Interviewer: The target is hydrogenase maturation factor HypA from a Clostridiales bacterium: MHEASLANRFVQATLEEAAACGAGRVRAAGARIGELHGVIDRHLAGFYEAMTRGTIAEGARLVIERVAATSVCPECGSLVRGRPHFRRCPECGRAGLETVTGLEMELAWIEVE

The starting binder is a 63-residue minibinder: RRVYFMNDLDVTRVREDGRPRWLVVIIDRRTGRRYPPVTVTASELIRHVRENGPAAVRVRPPQ

Here is the predicted structure of the unmutated complex.
Amino acid sequence: MHEASLANRFVQATLEEAAACGAGRVRAAGARIGELHGVIDRHLAGFYEAMTRGTIAEGARLVIERVAATSVCPECGSLVRGRPHFRRCPECGRAGLETVTGLEMELAWIEVE
Amino acid sequence: RRVYFMNDLDVTRVREDGRPRWLVVIIDRRTGRRYPPVTVTASELIRHVRENGPAAVRVRPPQ
Repeated sequence: MHEASLANRFVQATLEEAAACGAGRVRAAGARIGELHGVIDRHLAGFYEAMTRGTIAEGARLVIERVAATSVCPECGSLVRGRPHFRRCPECGRAGLETVTGLEMELAWIEVE
Repeated sequence: RRVYFMNDLDVTRVREDGRPRWLVVIIDRRTGRRYPPVTVTASELIRHVRENGPAAVRVRPPQ
């Protein structure tokens, strides 16, 4: 299950970072999720909430920030907004755009007490 | 209190000697400090983003 595995990674990252800063409680965590990942936000947040029960992150809200996809043309250097699937560079017409953003899957912050 | 694990990257397309380049400004999200700009190639931009974690890349309009 894709969302459950992701949620587990975010819970582990949350607990690791909270321990690293000596926090006794986590109230919220911010995850940056690129738009190229096919996850359903409320399912991810629901798994996160369930998996934090019994930990210092119990009750913590998972705030998901979706990151728009952008790519760069290796030929002319243009930065191109949007999914790269069928895209050619609008300036030079070459295929092979390389993704710069949109594949994020990172814990961006925690809010602690 | 909120603890941040990543910076923001503002990027602007520029031309240097007729070649496309990217002006990158790193912004510390905790303080709002803007680091001096650096100019990079497309390959360097991709590497920079990957190495600095899930930075929020913001494309500015050309000047």

Where do they meet?

Designer: The binder's opening residues pair with the target strand running from Ala108 to Val112. Its sheet and helix reach a second target patch around Val72, Leu79 and Val100. Every structure and outcome here is computed, with no experiment to confirm it. We compare each variant with the template, the best design so far.

Interviewer: Say we put R1D/P20I/R50E into the binder. Gain, loss or no real change?

Designer: A predicted loss. In the template, binder Arg1 meets target Val112, and binder Pro20 meets target Cys76 and Gly77. The variant cannot be placed reliably, so its contacts offer no explanation.

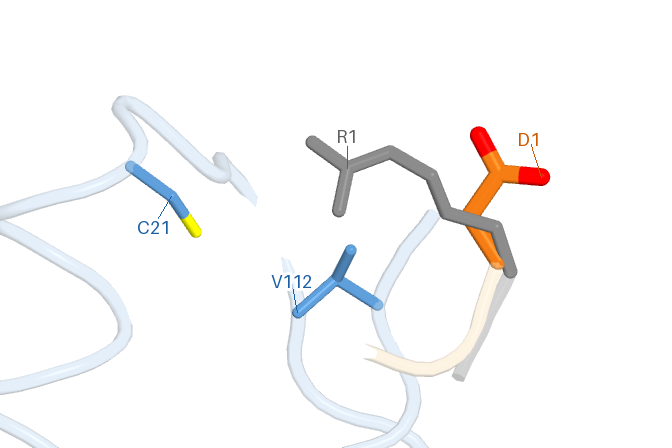
R1D near target Cys21 and Val112, with the old side chain gray, the new one orange and target residues blue. In every panel, a dashed line is a polar contact in that particular model; the text counts only contacts that most of the models share.

Interviewer: Is the S43R version a better binder than the template?

Designer: Yes, it is predicted to be better, and becomes the template. Ser43, in the binder's helix, has no lasting target contact. Arginine reaches target Pro74 and forms a salt bridge with Glu75, so length and positive charge probably both help.

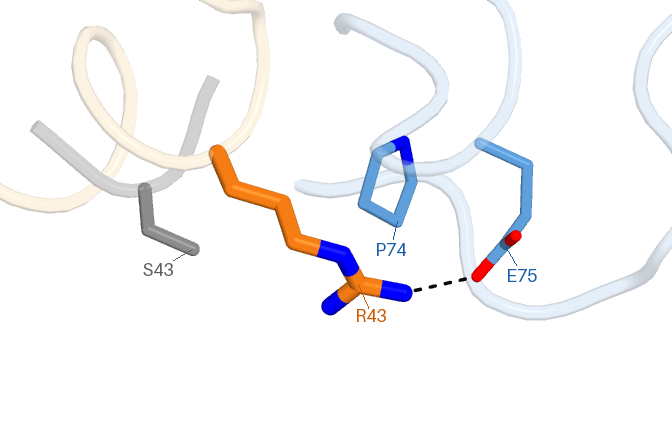
S43R with target Pro74 and Glu75.

Interviewer: How does R1G/Y4W stack up?

Designer: Ahead in the prediction, so both mutations carry forward. Binder Gly1 gives up arginine's side-chain contact with target Val112 but keeps the backbone hydrogen bond. Binder Trp4 lies against target Trp109, as tyrosine does. Its broader ring may help, though the two mutations cannot be separated.

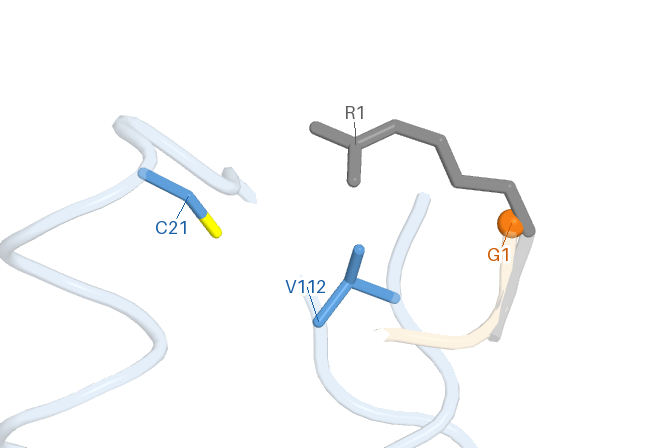
R1G near target Cys21 and Val112.

Interviewer: Gain or loss with F5L/W22Y?

Designer: A predicted gain, giving a new template. Binder Leu5 keeps phenylalanine's contacts with target Glu17, Leu107 and Ala108, and trades Ile110 for Trp109. Binder Tyr22 still covers target Val72 and Leu79 and bonds to the Gly77 backbone, while adding a hydrogen bond to the Leu79 backbone. Either mutation could be responsible.

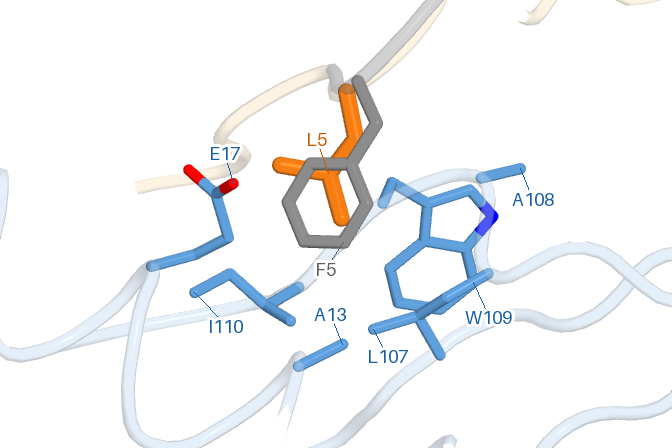
F5L with target Glu17 and Leu107 through Ile110.

Interviewer: Does R13V/A42W make a better binder?

Designer: No, a poorer one by prediction. Binder Val13 sits closer against target Leu79, and binder Trp42 extends from target Val72 to Pro74, Gly77 and Glu98. But binder Tyr22 loses target Val72, and binder Arg43 loses target Pro74. The bulky ring may displace its neighbours.

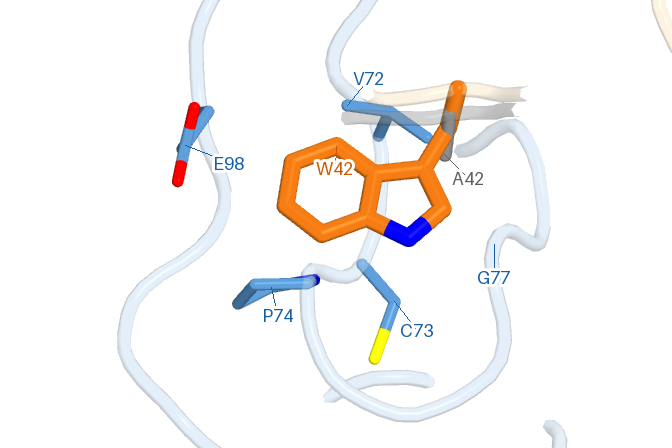
A42W with target Val72, Pro74, Gly77 and Glu98.

Interviewer: Where does M6R/L23D/V59I stand?

Designer: Far behind, as modelled. Binder Arg6 gains a salt bridge to target Glu106 but loses methionine's contact with Ala108. Binder Ile59 moves from target Leu79 to Thr70 and Thr101. Binder position 23 has no stable target contact either way, but aspartate often suits a strand poorly and might disturb the fold.

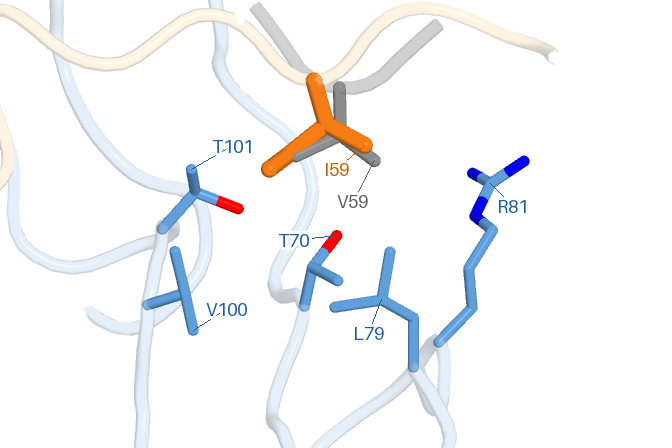
V59I with target Thr70, Leu79 and Thr101.

Interviewer: Gain, loss or no real change for P62V?

Designer: No real change is predicted, and the template stays. Neither proline nor valine at this spot in the binder's tail keeps hold of the target.

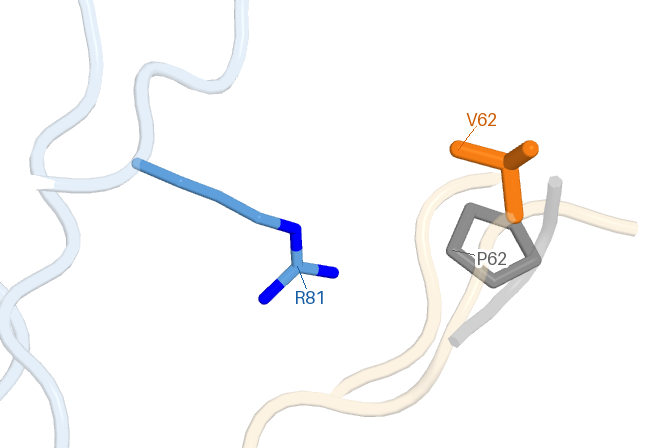
P62V near target Arg81.

Interviewer: Is W4I/R13F/A56S a better binder?

Designer: No, it is predicted to be much poorer. The binder shifts, with Ile4 leaving target Trp109 for Glu17, Cys21 and Ile110, and binder Arg2 losing its salt bridge to target Glu111. Binder Phe13 meets target Leu79, while binder Ser56 loses alanine's contact with target Arg32. The strand pairing slips, perhaps because the aromatic at position 4 normally holds it in register.

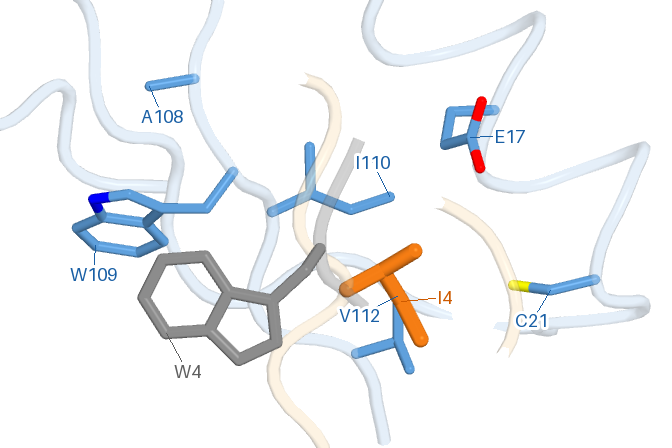
W4I with target Glu17, Cys21, Trp109 and Ile110.

Interviewer: How does L5V/R50H compare?

Designer: It is predicted to fall behind. Binder Val5 has the same partners as leucine. Binder His50 only grazes target Glu98, where arginine forms a salt bridge. Losing that charge pair is a plausible cause, though valine's shorter reach could matter too.

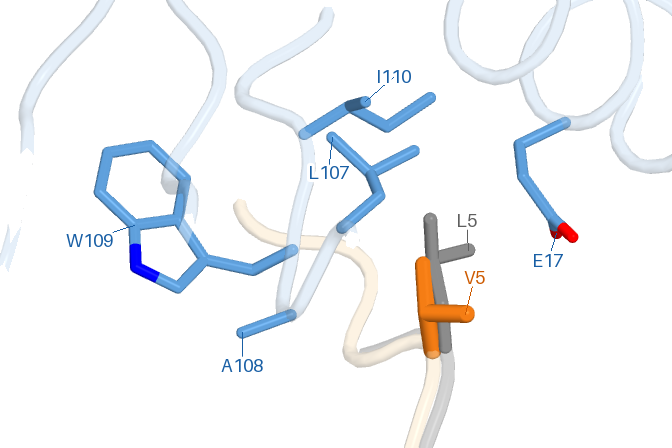
L5V with target Glu17 and Leu107 through Ile110.

Interviewer: Say we introduce G1R/Y22W/A42L. Gain or loss?

Designer: A large predicted loss. Binder Arg1 regains side-chain contact with target Val112, and binder Leu42 reaches target Pro74. However, binder Trp22 lacks tyrosine's hydrogen bonds to the target backbone, and binder Arg43 loses target Pro74 and Glu75. Larger side chains may crowd this patch.

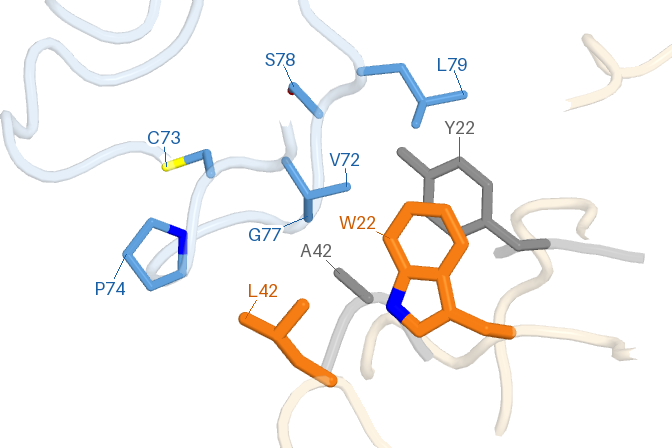
Y22W and A42L with target Val72, Pro74, Gly77 and Leu79.

Interviewer: Does R2Y/P61Y bind better than the template?

Designer: No, it is expected to bind worse. Binder Tyr61 adds a hydrogen bond to target Thr70 and touches Leu79. Binder Tyr2 stays against target Trp109 but cannot replace arginine's salt bridge to Glu111, and binder Val57 loses its hydrogen bond to target Arg32. Those losses may outweigh the additions.

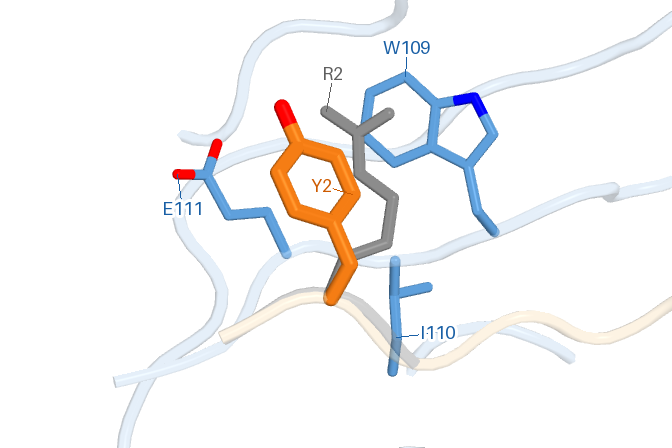
R2Y with target Trp109, Ile110 and Glu111.

Interviewer: How does R43Y stack up?

Designer: Behind, in the prediction. Binder Arg43 rests against target Pro74, hydrogen bonds to its backbone and pairs with Glu75. Tyrosine keeps none of this, which suggests that size alone is no substitute for a flexible, positive side chain.

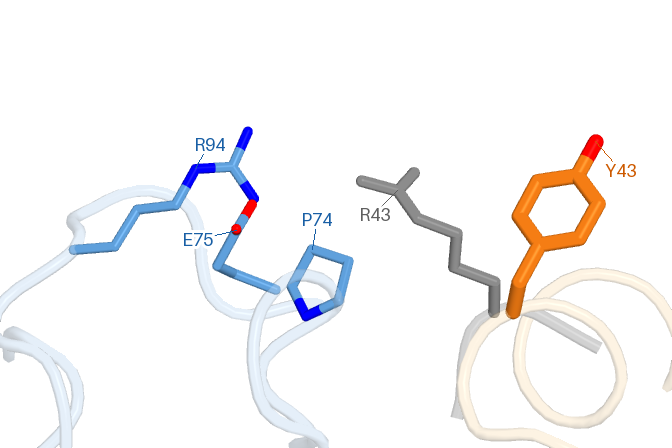
R43Y with target Pro74, Glu75 and Arg94.

Interviewer: Gain or loss with G1M/W4F/L5F?

Designer: A large computed loss. Binder Met1 adds side-chain contact with target Val112, Phe4 stays on target Trp109, and Phe5 adds target Ile110. Meanwhile binder Val3 loses its packing against target Ile110, and binder Ala42 leaves target Val72. These contacts don't readily explain so large a drop.

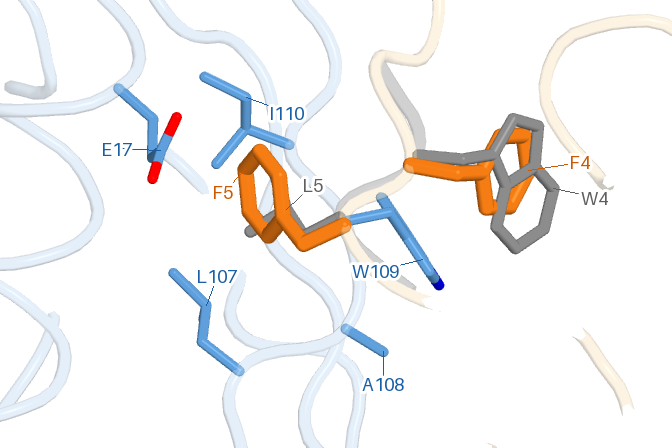
L5F and W4F with target Glu17 and Leu107 through Ile110.

Interviewer: Is V57M/R58E the better binder?

Designer: No, the prediction is far poorer. Binder Met57 keeps target Thr101 but loses valine's backbone hydrogen bond to Arg32. Binder Arg58 sits near the like charge of target Arg32 yet forms a salt bridge with Glu65, whereas glutamate engages neither. Together the mutations probably loosen this binder strand's grip.

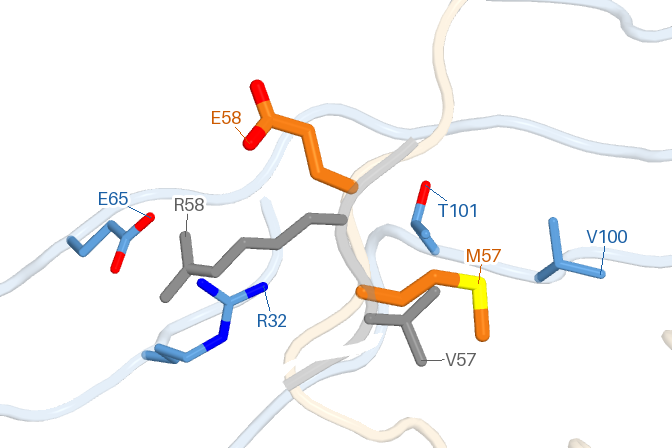
V57M and R58E with target Arg32, Glu65 and Thr101.

Interviewer: Where does V3F/W4I stand?

Designer: Far behind by prediction. In the template, binder Val3 pairs with target Ile110, and binder Trp4 covers target Trp109. The variant settles into no dependable arrangement, so disrupted strand pairing is only a guess.

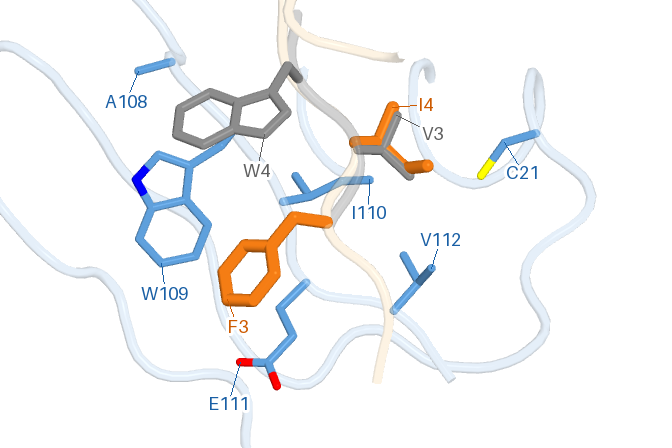
V3F and W4I with target Ala108 through Val112.

Interviewer: Say we make Y22H/R50F. Gain or loss?

Designer: A large predicted loss. Binder His22 keeps the hydrogen bond to target Gly77 but loses the one to Leu79, along with the Val72 contact. Binder Phe50 gives up the salt bridge to target Glu98. Both plausibly contribute.

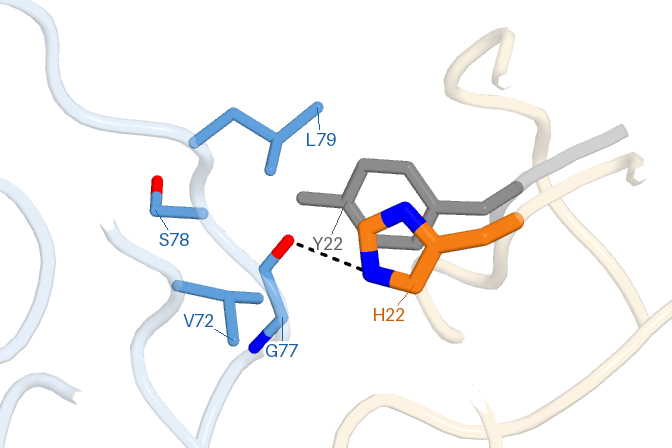
Y22H with target Val72, Gly77 and Leu79.

Interviewer: Does R13P/H48L/V59I make a better binder?

Designer: Yes, it is predicted to, and it becomes the template. Binder Ile59 again trades target Leu79 for Thr70 and Thr101. Binder Pro13 only brushes target Leu79, much like arginine, and binder position 48 stays clear of the target. Isoleucine's extra reach may help, but effects within the binder's fold are also possible.

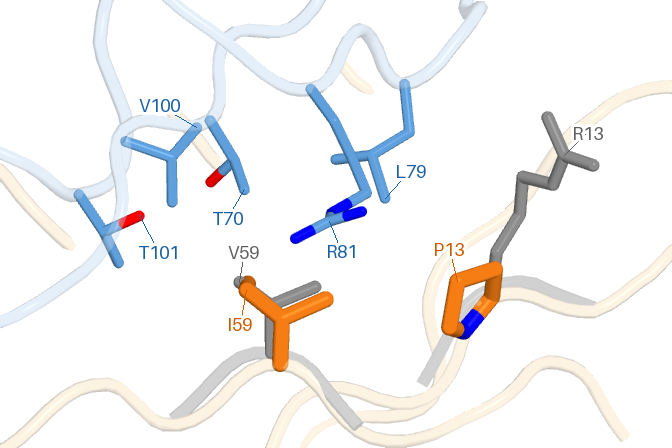
V59I and R13P with target Thr70, Leu79 and Thr101.

Interviewer: How does L5I/Y22E compare?

Designer: Far behind, as modelled. Binder Ile5 keeps leucine's partners. Binder Glu22 still touches target Leu79 but loses Val72 and the hydrogen bonds to the target backbone. That makes position 22 the likelier cause, though isoleucine is not cleared.

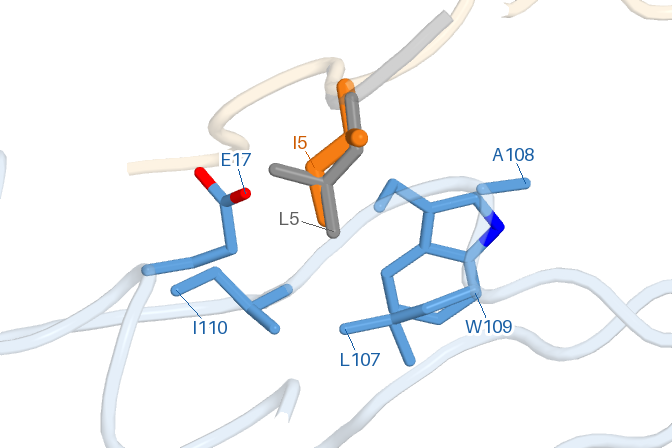
L5I with target Glu17 and Leu107 through Ile110.

Interviewer: Gain, loss or no real change for M6R/I46V?

Designer: No real change is predicted, so the template stays. Binder Arg6 adds a salt bridge to target Glu106 and a hydrogen bond to the Leu107 backbone, while the shorter binder Val46 loses target Val72. The effects may cancel. Since M6R and V59I each appear in a variant that holds up, suspicion for the earlier M6R/L23D/V59I drop falls on L23D.

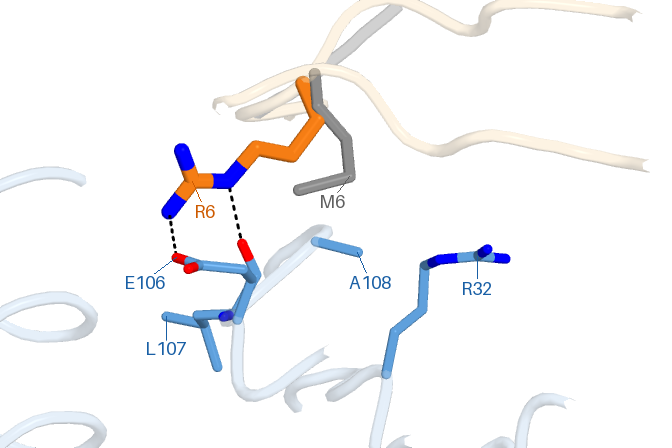
M6R with target Glu106, Leu107 and Ala108.

Interviewer: Which design is best overall?

Designer: The one carrying R1G/Y4W/F5L/R13P/W22Y/S43R/H48L/V59I, which has a confidently modelled interface and is predicted to bind far better than the start: GRVWLMNDLDVTPVREDGRPRYLVVIIDRRTGRRYPPVTVTARELIRLVRENGPAAVRIRPPQ

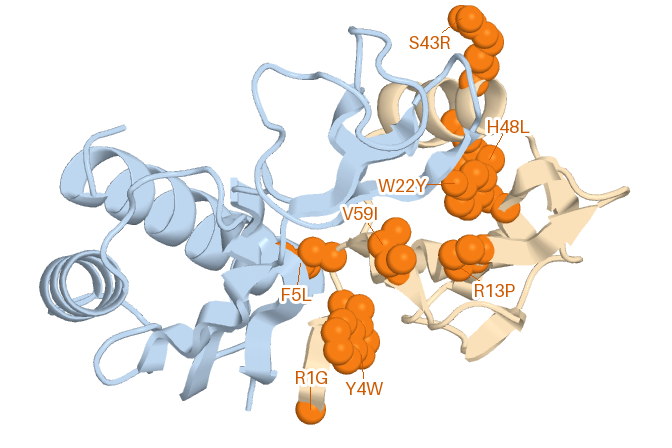
The whole final complex, with the target pale blue, the binder pale orange and side chains that differ from the start as orange spheres.

Interviewer: So what does this target want from a binder?

Designer: The predictions favor a binder strand paired with target Ala108, Ile110 and Val112. Along it they favor Gly1, Arg2 for target Glu111, a compact Val3, Trp4 against target Trp109, and Leu5 beside target Leu107.

At the second patch they favor binder Tyr22, which combines hydrophobic packing with hydrogen bonds to the target backbone, and a small Ala42. Binder Val57 and Ile59 supply branched side chains against target Thr101. Arginines at binder positions 43, 50 and 58 meet target Glu75, Glu98 and Glu65.

They disfavor removing those salt bridges, adding bulk at binder position 42, replacing Trp4 or Tyr22, and probably aspartate at position 23. Only position 43 is favored on the strength of single mutations, so the other preferences are inferred from combinations.